Student: The target is a MerR family transcriptional regulator from Micromonospora: MNRDAYVPRRVAAAAVGVTTTTFNHWQERGWVTPDGQRRTLTTRPNKRRRGHLEYLLGDVLDAARDTKLNPRNPGRQTRILITV

The starting nanobody, numbered sequentially along its chain, is: DVQLVESGGGLVQPGGSLRLSCAASGRTFSAGIMGWFRQAPGKAREFVVAILLGYALHDAVSLEGRFTISRDNAKNTVYLQINSLRPEDTAVYYCASNRRTNLLRFTNLALVEYWGQGTLVTVSS

Folding the sequences together gives this model.
Amino acid sequence: MNRDAYVPRRVAAAAVGVTTTTFNHWQERGWVTPDGQRRTLTTRPNKRRRGHLEYLLGDVLDAARDTKLNPRNPGRQTRILITV
Amino acid sequence: DVQLVESGGGLVQPGGSLRLSCAASGRTFSAGIMGWFRQAPGKAREFVVAILLGYALHDAVSLEGRFTISRDNAKNTVYLQINSLRPEDTAVYYCASNRRTNLLRFTNLALVEYWGQGTLVTVSS
């Protein structure tokens, strides 16, 4: 995965299959890694859309991985395949 | 139903270039994800690159700047430009598509919804 790419919010959220609400929580408050450290997204200004940000894809991928593994994170998806 | 047809494969010398095409027929995927995988002889099929909402998202190996994905929405066609071809680029190249935009699912072979038949690229010295 090209972890060094910067992408707009909608692309970032779509790439990892999360809601905009979950993504905004990562942006505003960060998330907690499996070893208990808090991380935040790296951002840069969007040169084509004044007032908008782009997000480092590597951090977005890490957030998706870490929040799946750690129930303390906001927006954790709990879609578990139910076995009878 | 969706059909994906790749073309543009062939035999080229090292340092050459090829442009692969993937024409989609059936339902339109204006909001979906399309991309390319490849399978070298004796190896597992691997993700190369996807295009998602106009953004190219690719494996770190393909980041050497040799692979460029593009999409023509009017023709419902995705292209893969491969420059500075090397013998290790020899593989069958497969077009793939999912209706939903989720890159993490798309890079998992078991979760790819539509496959093309593949086009062979051979790079020989």

Tutor: The structures and the effects discussed here all come from computer predictions, not measurements.

Student: The first trial is L103I. In CDR3, L103 rests against the target's M1 and A15 and forms a backbone hydrogen bond with A15. Does the replacement sacrifice predicted binding strength?

Tutor: No, predicted strength improves greatly, making this the parent. I103 keeps the M1 contact and the bond. The binder's T101 and N102 gain hydrogen bonds to the backbones of target A14 and V16, while its L104 loses its hold on A15 and V16. The branched side chain may help by reseating the loop.

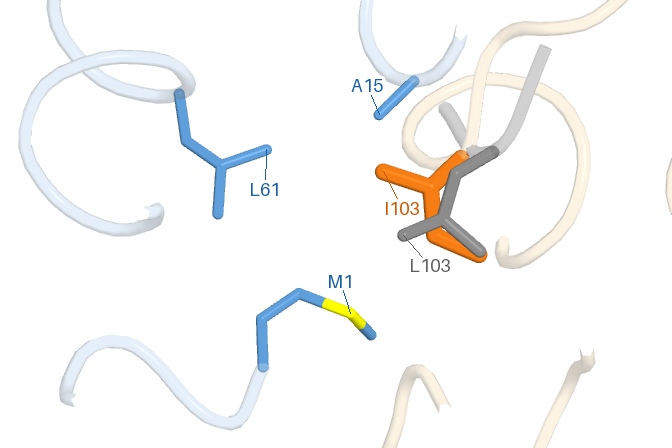
L103I beside target M1, A15 and L61, with the old side chain gray, the new one orange and the target's residues blue. The close-ups each come from a single predicted structure, whose polar contacts are dashed; a bond that most other predictions lack is treated as absent in the text.

Student: Next is L52M + D59G, in CDR2. L52 lies against target A14 and A15, and D59 grazes M1. Gain, loss, or wash?

Tutor: A predicted gain, and both are carried forward. M52 covers the same alanines, while G59 forms backbone hydrogen bonds with target M1 and N2. The binder's V61 and E64 also engage N2, though A56 and H58 lose some contact there. Glycine may let the backbones approach, but the credit cannot be divided.

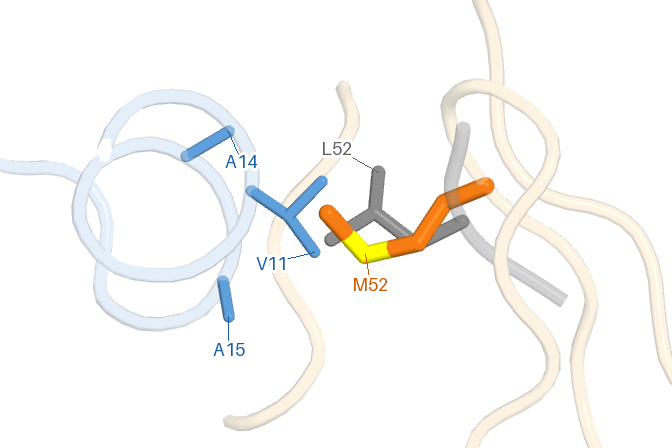
L52M beside target V11, A14 and A15.

Student: G59 has those backbone bonds, and N102 in CDR3 brushes the target from A14 to G17. Does G59W + N102F weaken the modelled interaction?

Tutor: Yes, greatly, and no reliable bound arrangement emerges. Two large rings may crowd the interface, though either could be responsible.

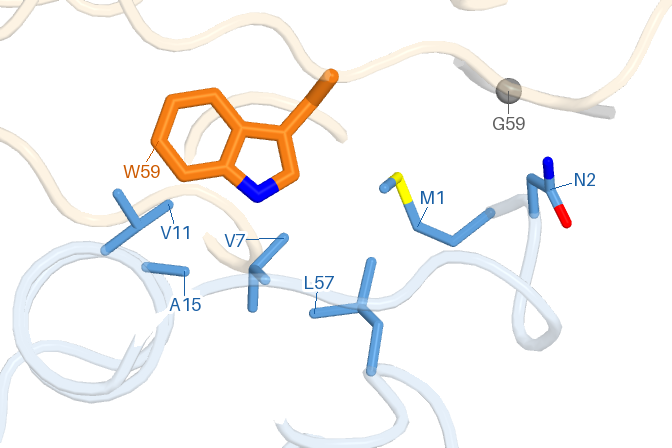
G59W laid onto the parent's pose, with target M1, N2, V7, V11, A15 and L57.

Student: H58 in CDR2 has a backbone bond with target N2, and N102 still makes only light contact. Is predicted binding diminished in H58L + N102D?

Tutor: Yes, sharply. L58 bonds with target M1 and N2, and D102 settles against V16 and G17, but the binder's G59 and E64 lose their bonds to N2. That disruption or the added charge could outweigh the new contacts.

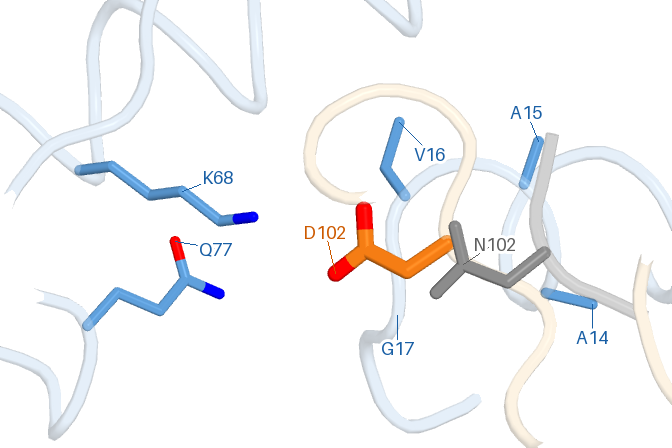
N102D with target A14 through G17, K68 and Q77.

Student: Y55 in CDR2 lies against target P8 and V11 and hydrogen bonds to R48, while G59 bonds with M1 and N2. Would Y55F + G59P be expected to bind better or worse than the parent?

Tutor: About the same, so the parent stays. F55 keeps the P8 and V11 contacts without the R48 bond, and P59 only skims M1 and N2. The tyrosine hydroxyl and the bonds at 59 both look dispensable here, unless the replacements compensate for each other.

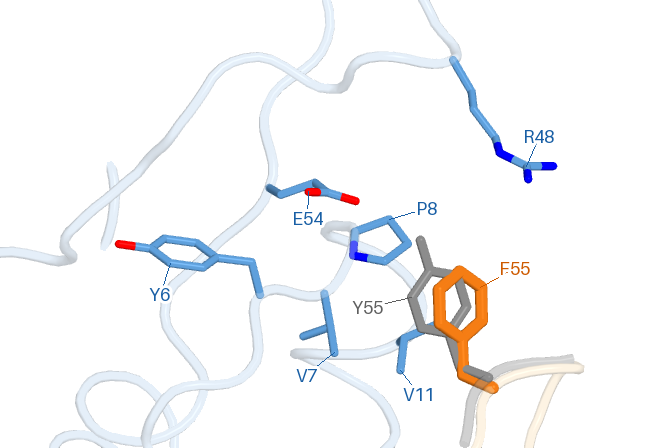
Y55F among target Y6, V7, P8, V11, R48 and E54.

Student: L53 in CDR2 sits against R10 and V11 on a target helix. Tell me what L53F does to predicted affinity.

Tutor: It lowers it. F53 contacts target V11 and A14 instead of R10 and V11. Both side chains are hydrophobic, so leucine's smaller, more flexible shape probably fits better.

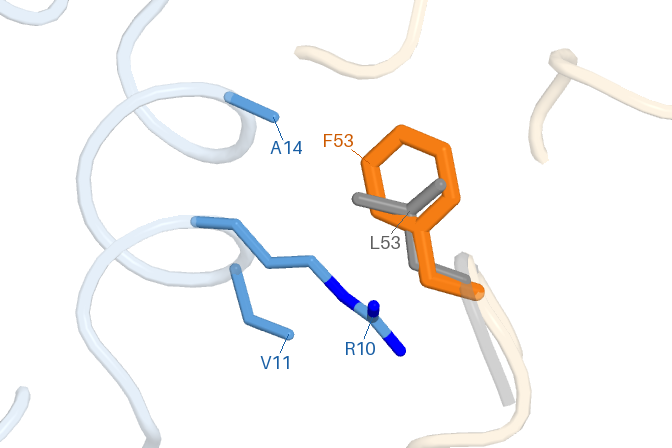
L53F beside target R10, V11 and A14.

Student: Now I103L + E113D, in CDR3. I103 contacts target M1 and A15, with a backbone bond to A15, and E113 has no lasting contact. Does this sacrifice computed strength?

Tutor: No, computed strength improves, and this becomes the parent. L103 makes the same contacts, D113 stays clear of the target, and the binder's M52 adds a contact with V11. These contacts hardly explain why undoing the first replacement now accompanies a gain. The preference at 103 may depend on the changed CDR2, or D113 may act indirectly.

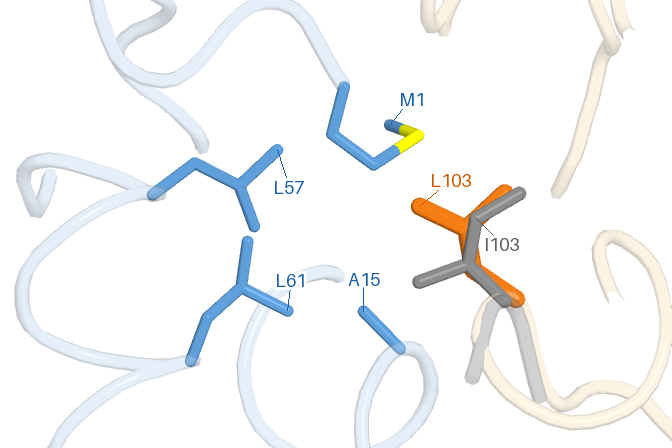
I103L with target M1, A15, L57 and L61.

Student: M52 now covers target V11, A14 and A15, and Y55 touches P8 and V11. Is M52L + Y55K a gain, loss, or wash?

Tutor: A predicted loss. L52 retains all those contacts. K55 touches target V7 and V11 and bonds to the Y6 backbone, but leaves P8. Since phenylalanine was tolerated, losing the ring is a plausible cause, though M52L may contribute.

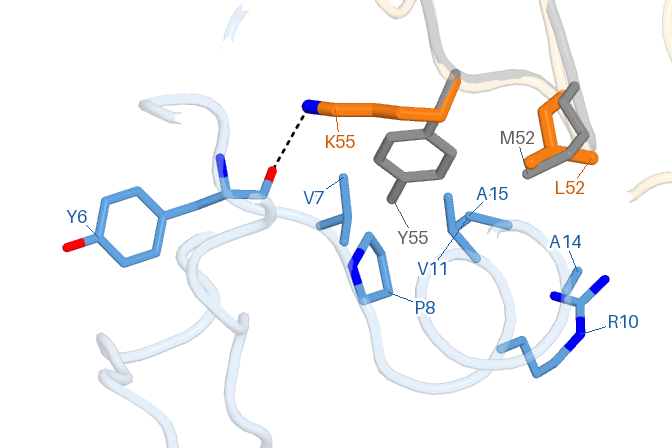
Y55K + M52L with target Y6, V7, P8, R10, V11, A14 and A15.

Student: L53 rests on target R10 and V11, and N102 skims A14 through G17. Does L53E + N102R weaken the predicted interaction?

Tutor: Yes, severely, leaving no dependable pose to inspect. Both replacements bring charge to a largely nonpolar surface, which may be costly, but this trial cannot separate them.

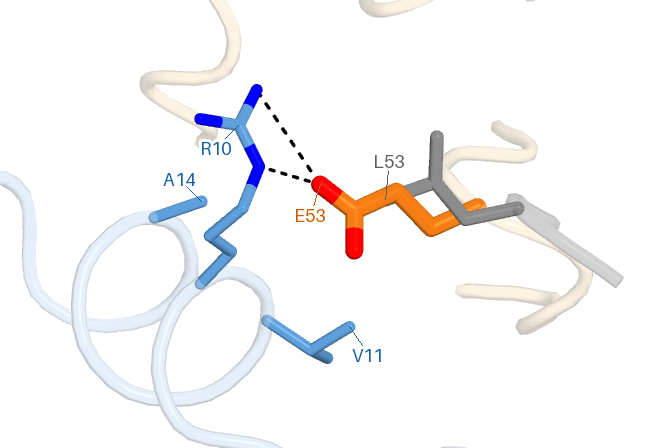
L53E beside target R10, V11 and A14.

Student: M52 spans target V11, A14 and A15. The binder's L57, in CDR2, grazes M1, V7, V11 and the target's own L57. Is modelled binding diminished in M52I + L57F?

Tutor: Yes, diminished. F57 presses against target V7, V11, A15 and L57, but I52 keeps only A15. The binder's L104 also loses its A15 bond and V16 contact, meeting R65 instead. The ring's new contacts may not repay the lost coverage of the helix.

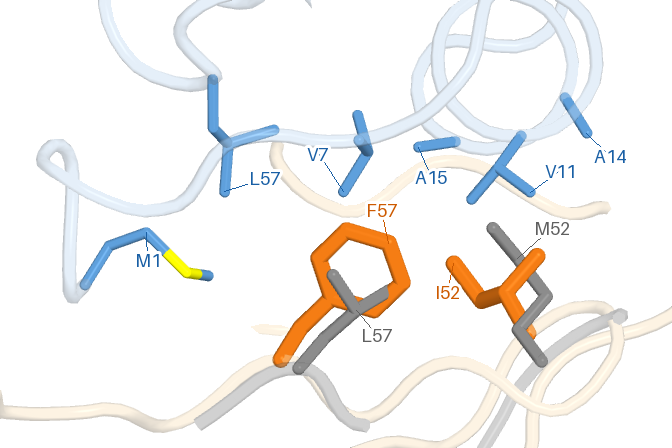
L57F + M52I with target M1, V7, V11, A14, A15 and L57.

Student: Take N102S alone, where the asparagine lightly touches target A14 through G17. Would it bind better or worse than the parent in the predictions?

Tutor: Worse. S102 still brushes A14, A15 and G17, but no longer V16. That small difference is a thin explanation; asparagine may also help shape the loop.

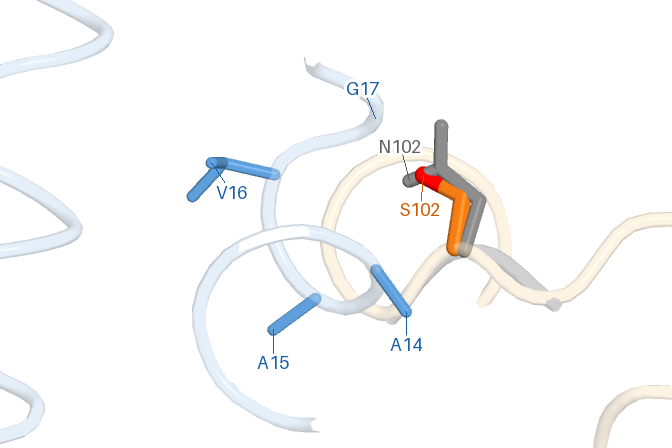
N102S beside target A14, A15, V16 and G17.

Student: N102 has those light contacts, and L103 holds target M1 and A15. Tell me what N102R + L103Y does to expected affinity.

Tutor: It lowers it greatly, with no trustworthy pose. Both side chains grow, perhaps beyond the room available where CDR3 meets the end of the helix.

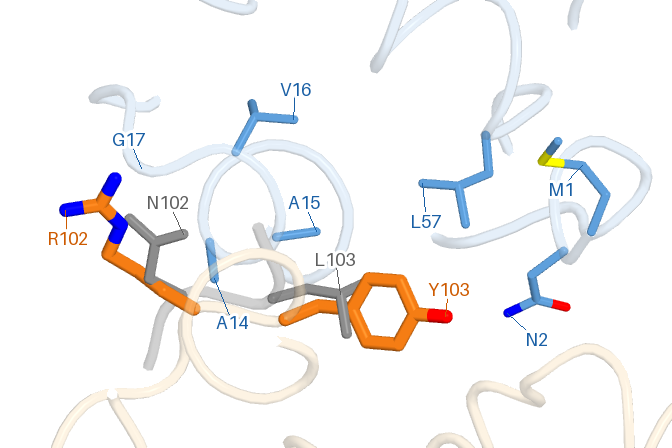
L103Y + N102R with target M1, N2, A14 through G17 and L57.

Student: G59 bonds with the backbone of target M1 and N2, and N102 skirts A14 through G17. Does G59D + N102S sacrifice predicted strength?

Tutor: Yes, a great deal, and the binder's placement becomes uncertain. N102S alone cost less, so restoring aspartate at 59 probably adds harm in this setting, perhaps by disturbing the backbone pairing.

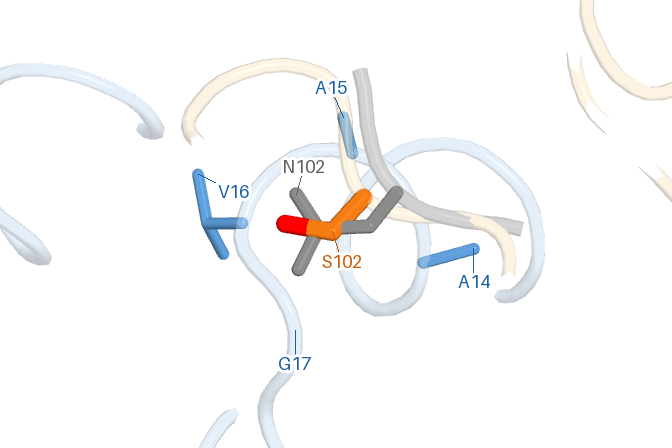
N102S with target A14 through G17.

Student: Now L53E by itself, replacing the leucine against target R10 and V11. Gain, loss, or wash?

Tutor: A large predicted loss. E53 forms a salt bridge with R10 but gives up V11. The binder's G59, V61 and E64 also lose interactions with target M1 or N2, while L63 and T101 pick up N2 and A14, respectively. An exposed charge pair competes with water and seems a poor substitute for leucine's hydrophobic fit.

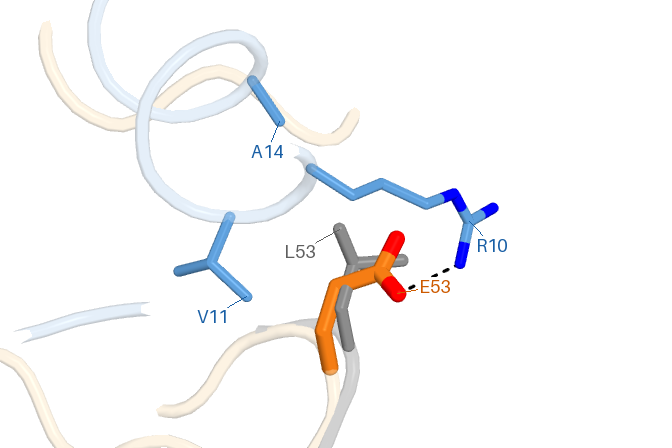
L53E with target R10, V11 and A14.

Student: G59 pairs with target M1 and N2. L104 in CDR3 has a backbone bond with A15 and lies against V16 and L61. Does G59W + L104I weaken the computed interaction?

Tutor: Yes, drastically, and no convincing complex forms. Both trials containing G59W end this way, which casts suspicion on its bulk, although it never appears alone.

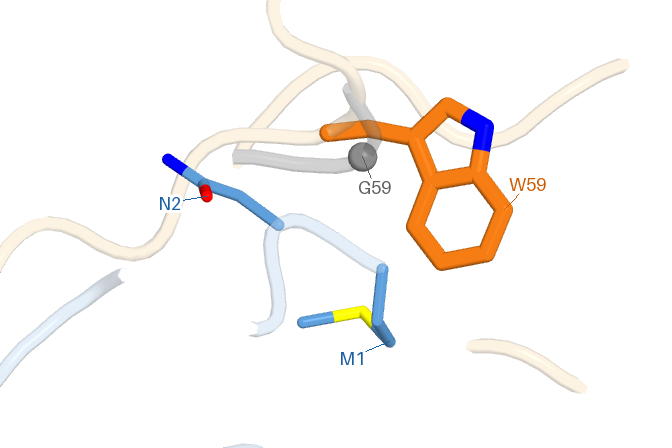
G59W laid onto the parent's pose, beside target M1 and N2.

Student: The binder's L57 skims target M1, V7, V11 and L57, while L103 holds M1 and A15. Is predicted binding diminished in L57Y + L103F?

Tutor: Yes, heavily, with no well-defined pose. Both positions border target M1, so two aromatic rings may compete for limited space.

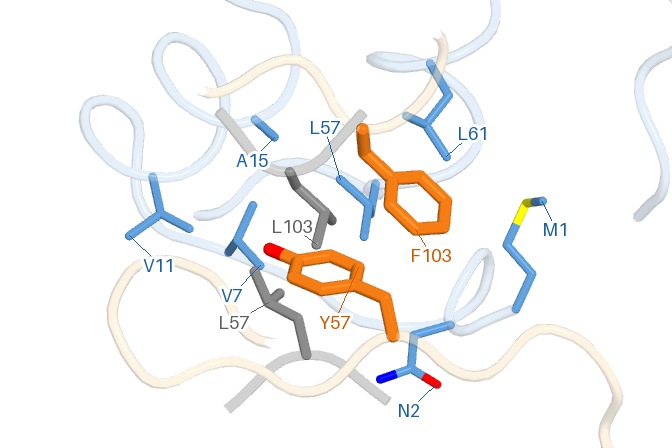
L103F + L57Y with target M1, N2, V7, V11, A15, L57 and L61.

Student: L53 contacts target R10 and V11, and L104 engages A15, V16 and L61. Would L53D + L104I be expected to bind better or worse than the parent?

Tutor: Much worse. I104 preserves the leucine's contacts, while D53 touches R10 and forms a salt bridge with it but loses V11. The resemblance to L53E points toward position 53, without clearing L104I.

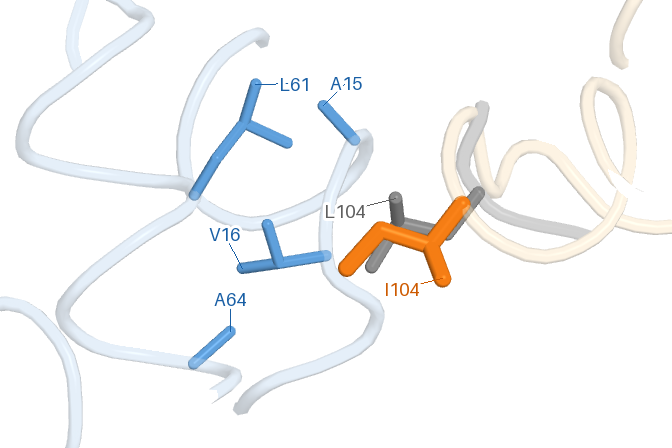
L104I beside target A15, V16, L61 and A64.

Student: With L53 on target R10 and V11, and G59 bonded to M1 and N2, tell me what L53F + G59S does to modelled affinity.

Tutor: It lowers it greatly. F53 touches R10, V11 and A14, but S59 only grazes M1. The binder's F47 loses M1, and V61 and E64 lose N2, though L63 gains it. L53F cost less on an earlier parent, so serine may add harm by unsettling the grip on the target's N-terminus.

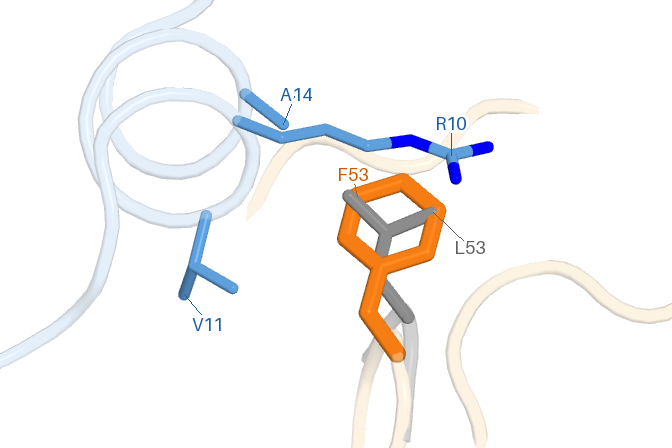
L53F with target R10, V11 and A14.

Student: In CDR3, T101 brushes target A14 and T107 brushes M1. Does T101A + T107L sacrifice predicted strength?

Tutor: No, predicted strength improves, and both are kept. A101 still only brushes A14, while L107 settles against M1. The binder's L63 gains target N2, although G59 loses its M1 bond and V61 and E64 leave N2. Better hydrophobic cover for the methionine is a plausible reason, but T101A may contribute.

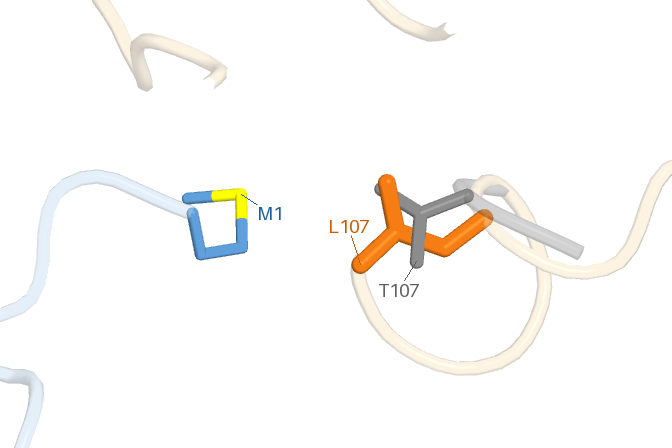
T107L beside target M1.

Student: Which design is best overall?

Tutor: That last parent, which is predicted to bind far better than the start and has a confidently modelled interface. It carries L52M + D59G + T101A + T107L + E113D, with leucine restored at 103.

Its sequence is: DVQLVESGGGLVQPGGSLRLSCAASGRTFSAGIMGWFRQAPGKAREFVVAIMLGYALHGAVSLEGRFTISRDNAKNTVYLQINSLRPEDTAVYYCASNRRANLLRFLNLALVDYWGQGTLVTVSS

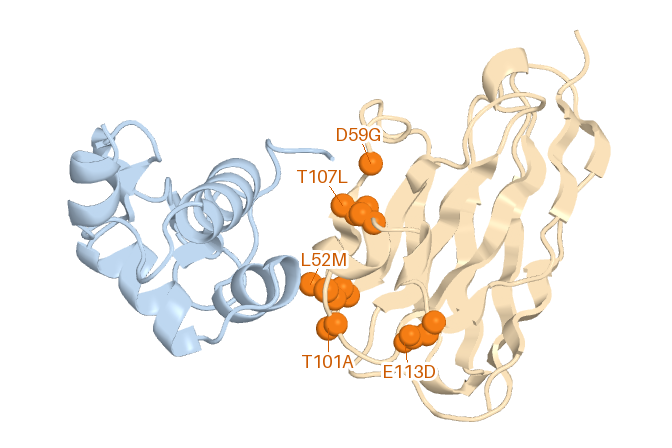
The final complex, with the target pale blue, the binder pale orange and the side chains that differ from the start as orange spheres.

Student: What does this target want from a binder?

Tutor: The predictions favor hydrophobic cover for the target's helix around V11, A14 and A15, and for its N-terminus. On the helix side, that means methionine at binder position 52, leucine at 53 and an aromatic ring at 55 against target P8 and V11. The binder's F47, L103 and L107 surround target M1, while H58 and L63 hold N2. In CDR3, L103 and L104 form backbone bonds with target A15, and L104 covers V16. Position 103 suits leucine or isoleucine, depending on context.

They also favor keeping asparagine at binder position 102 and glycine at 59, although proline is tolerated there alongside Y55F. Avoid an acid at 53, despite the salt bridge to target R10, and phenylalanine there too. Be wary of lysine at 55 and of bulky replacements at 57, 59, 102 and 103, remembering that the evidence against those comes only from paired replacements.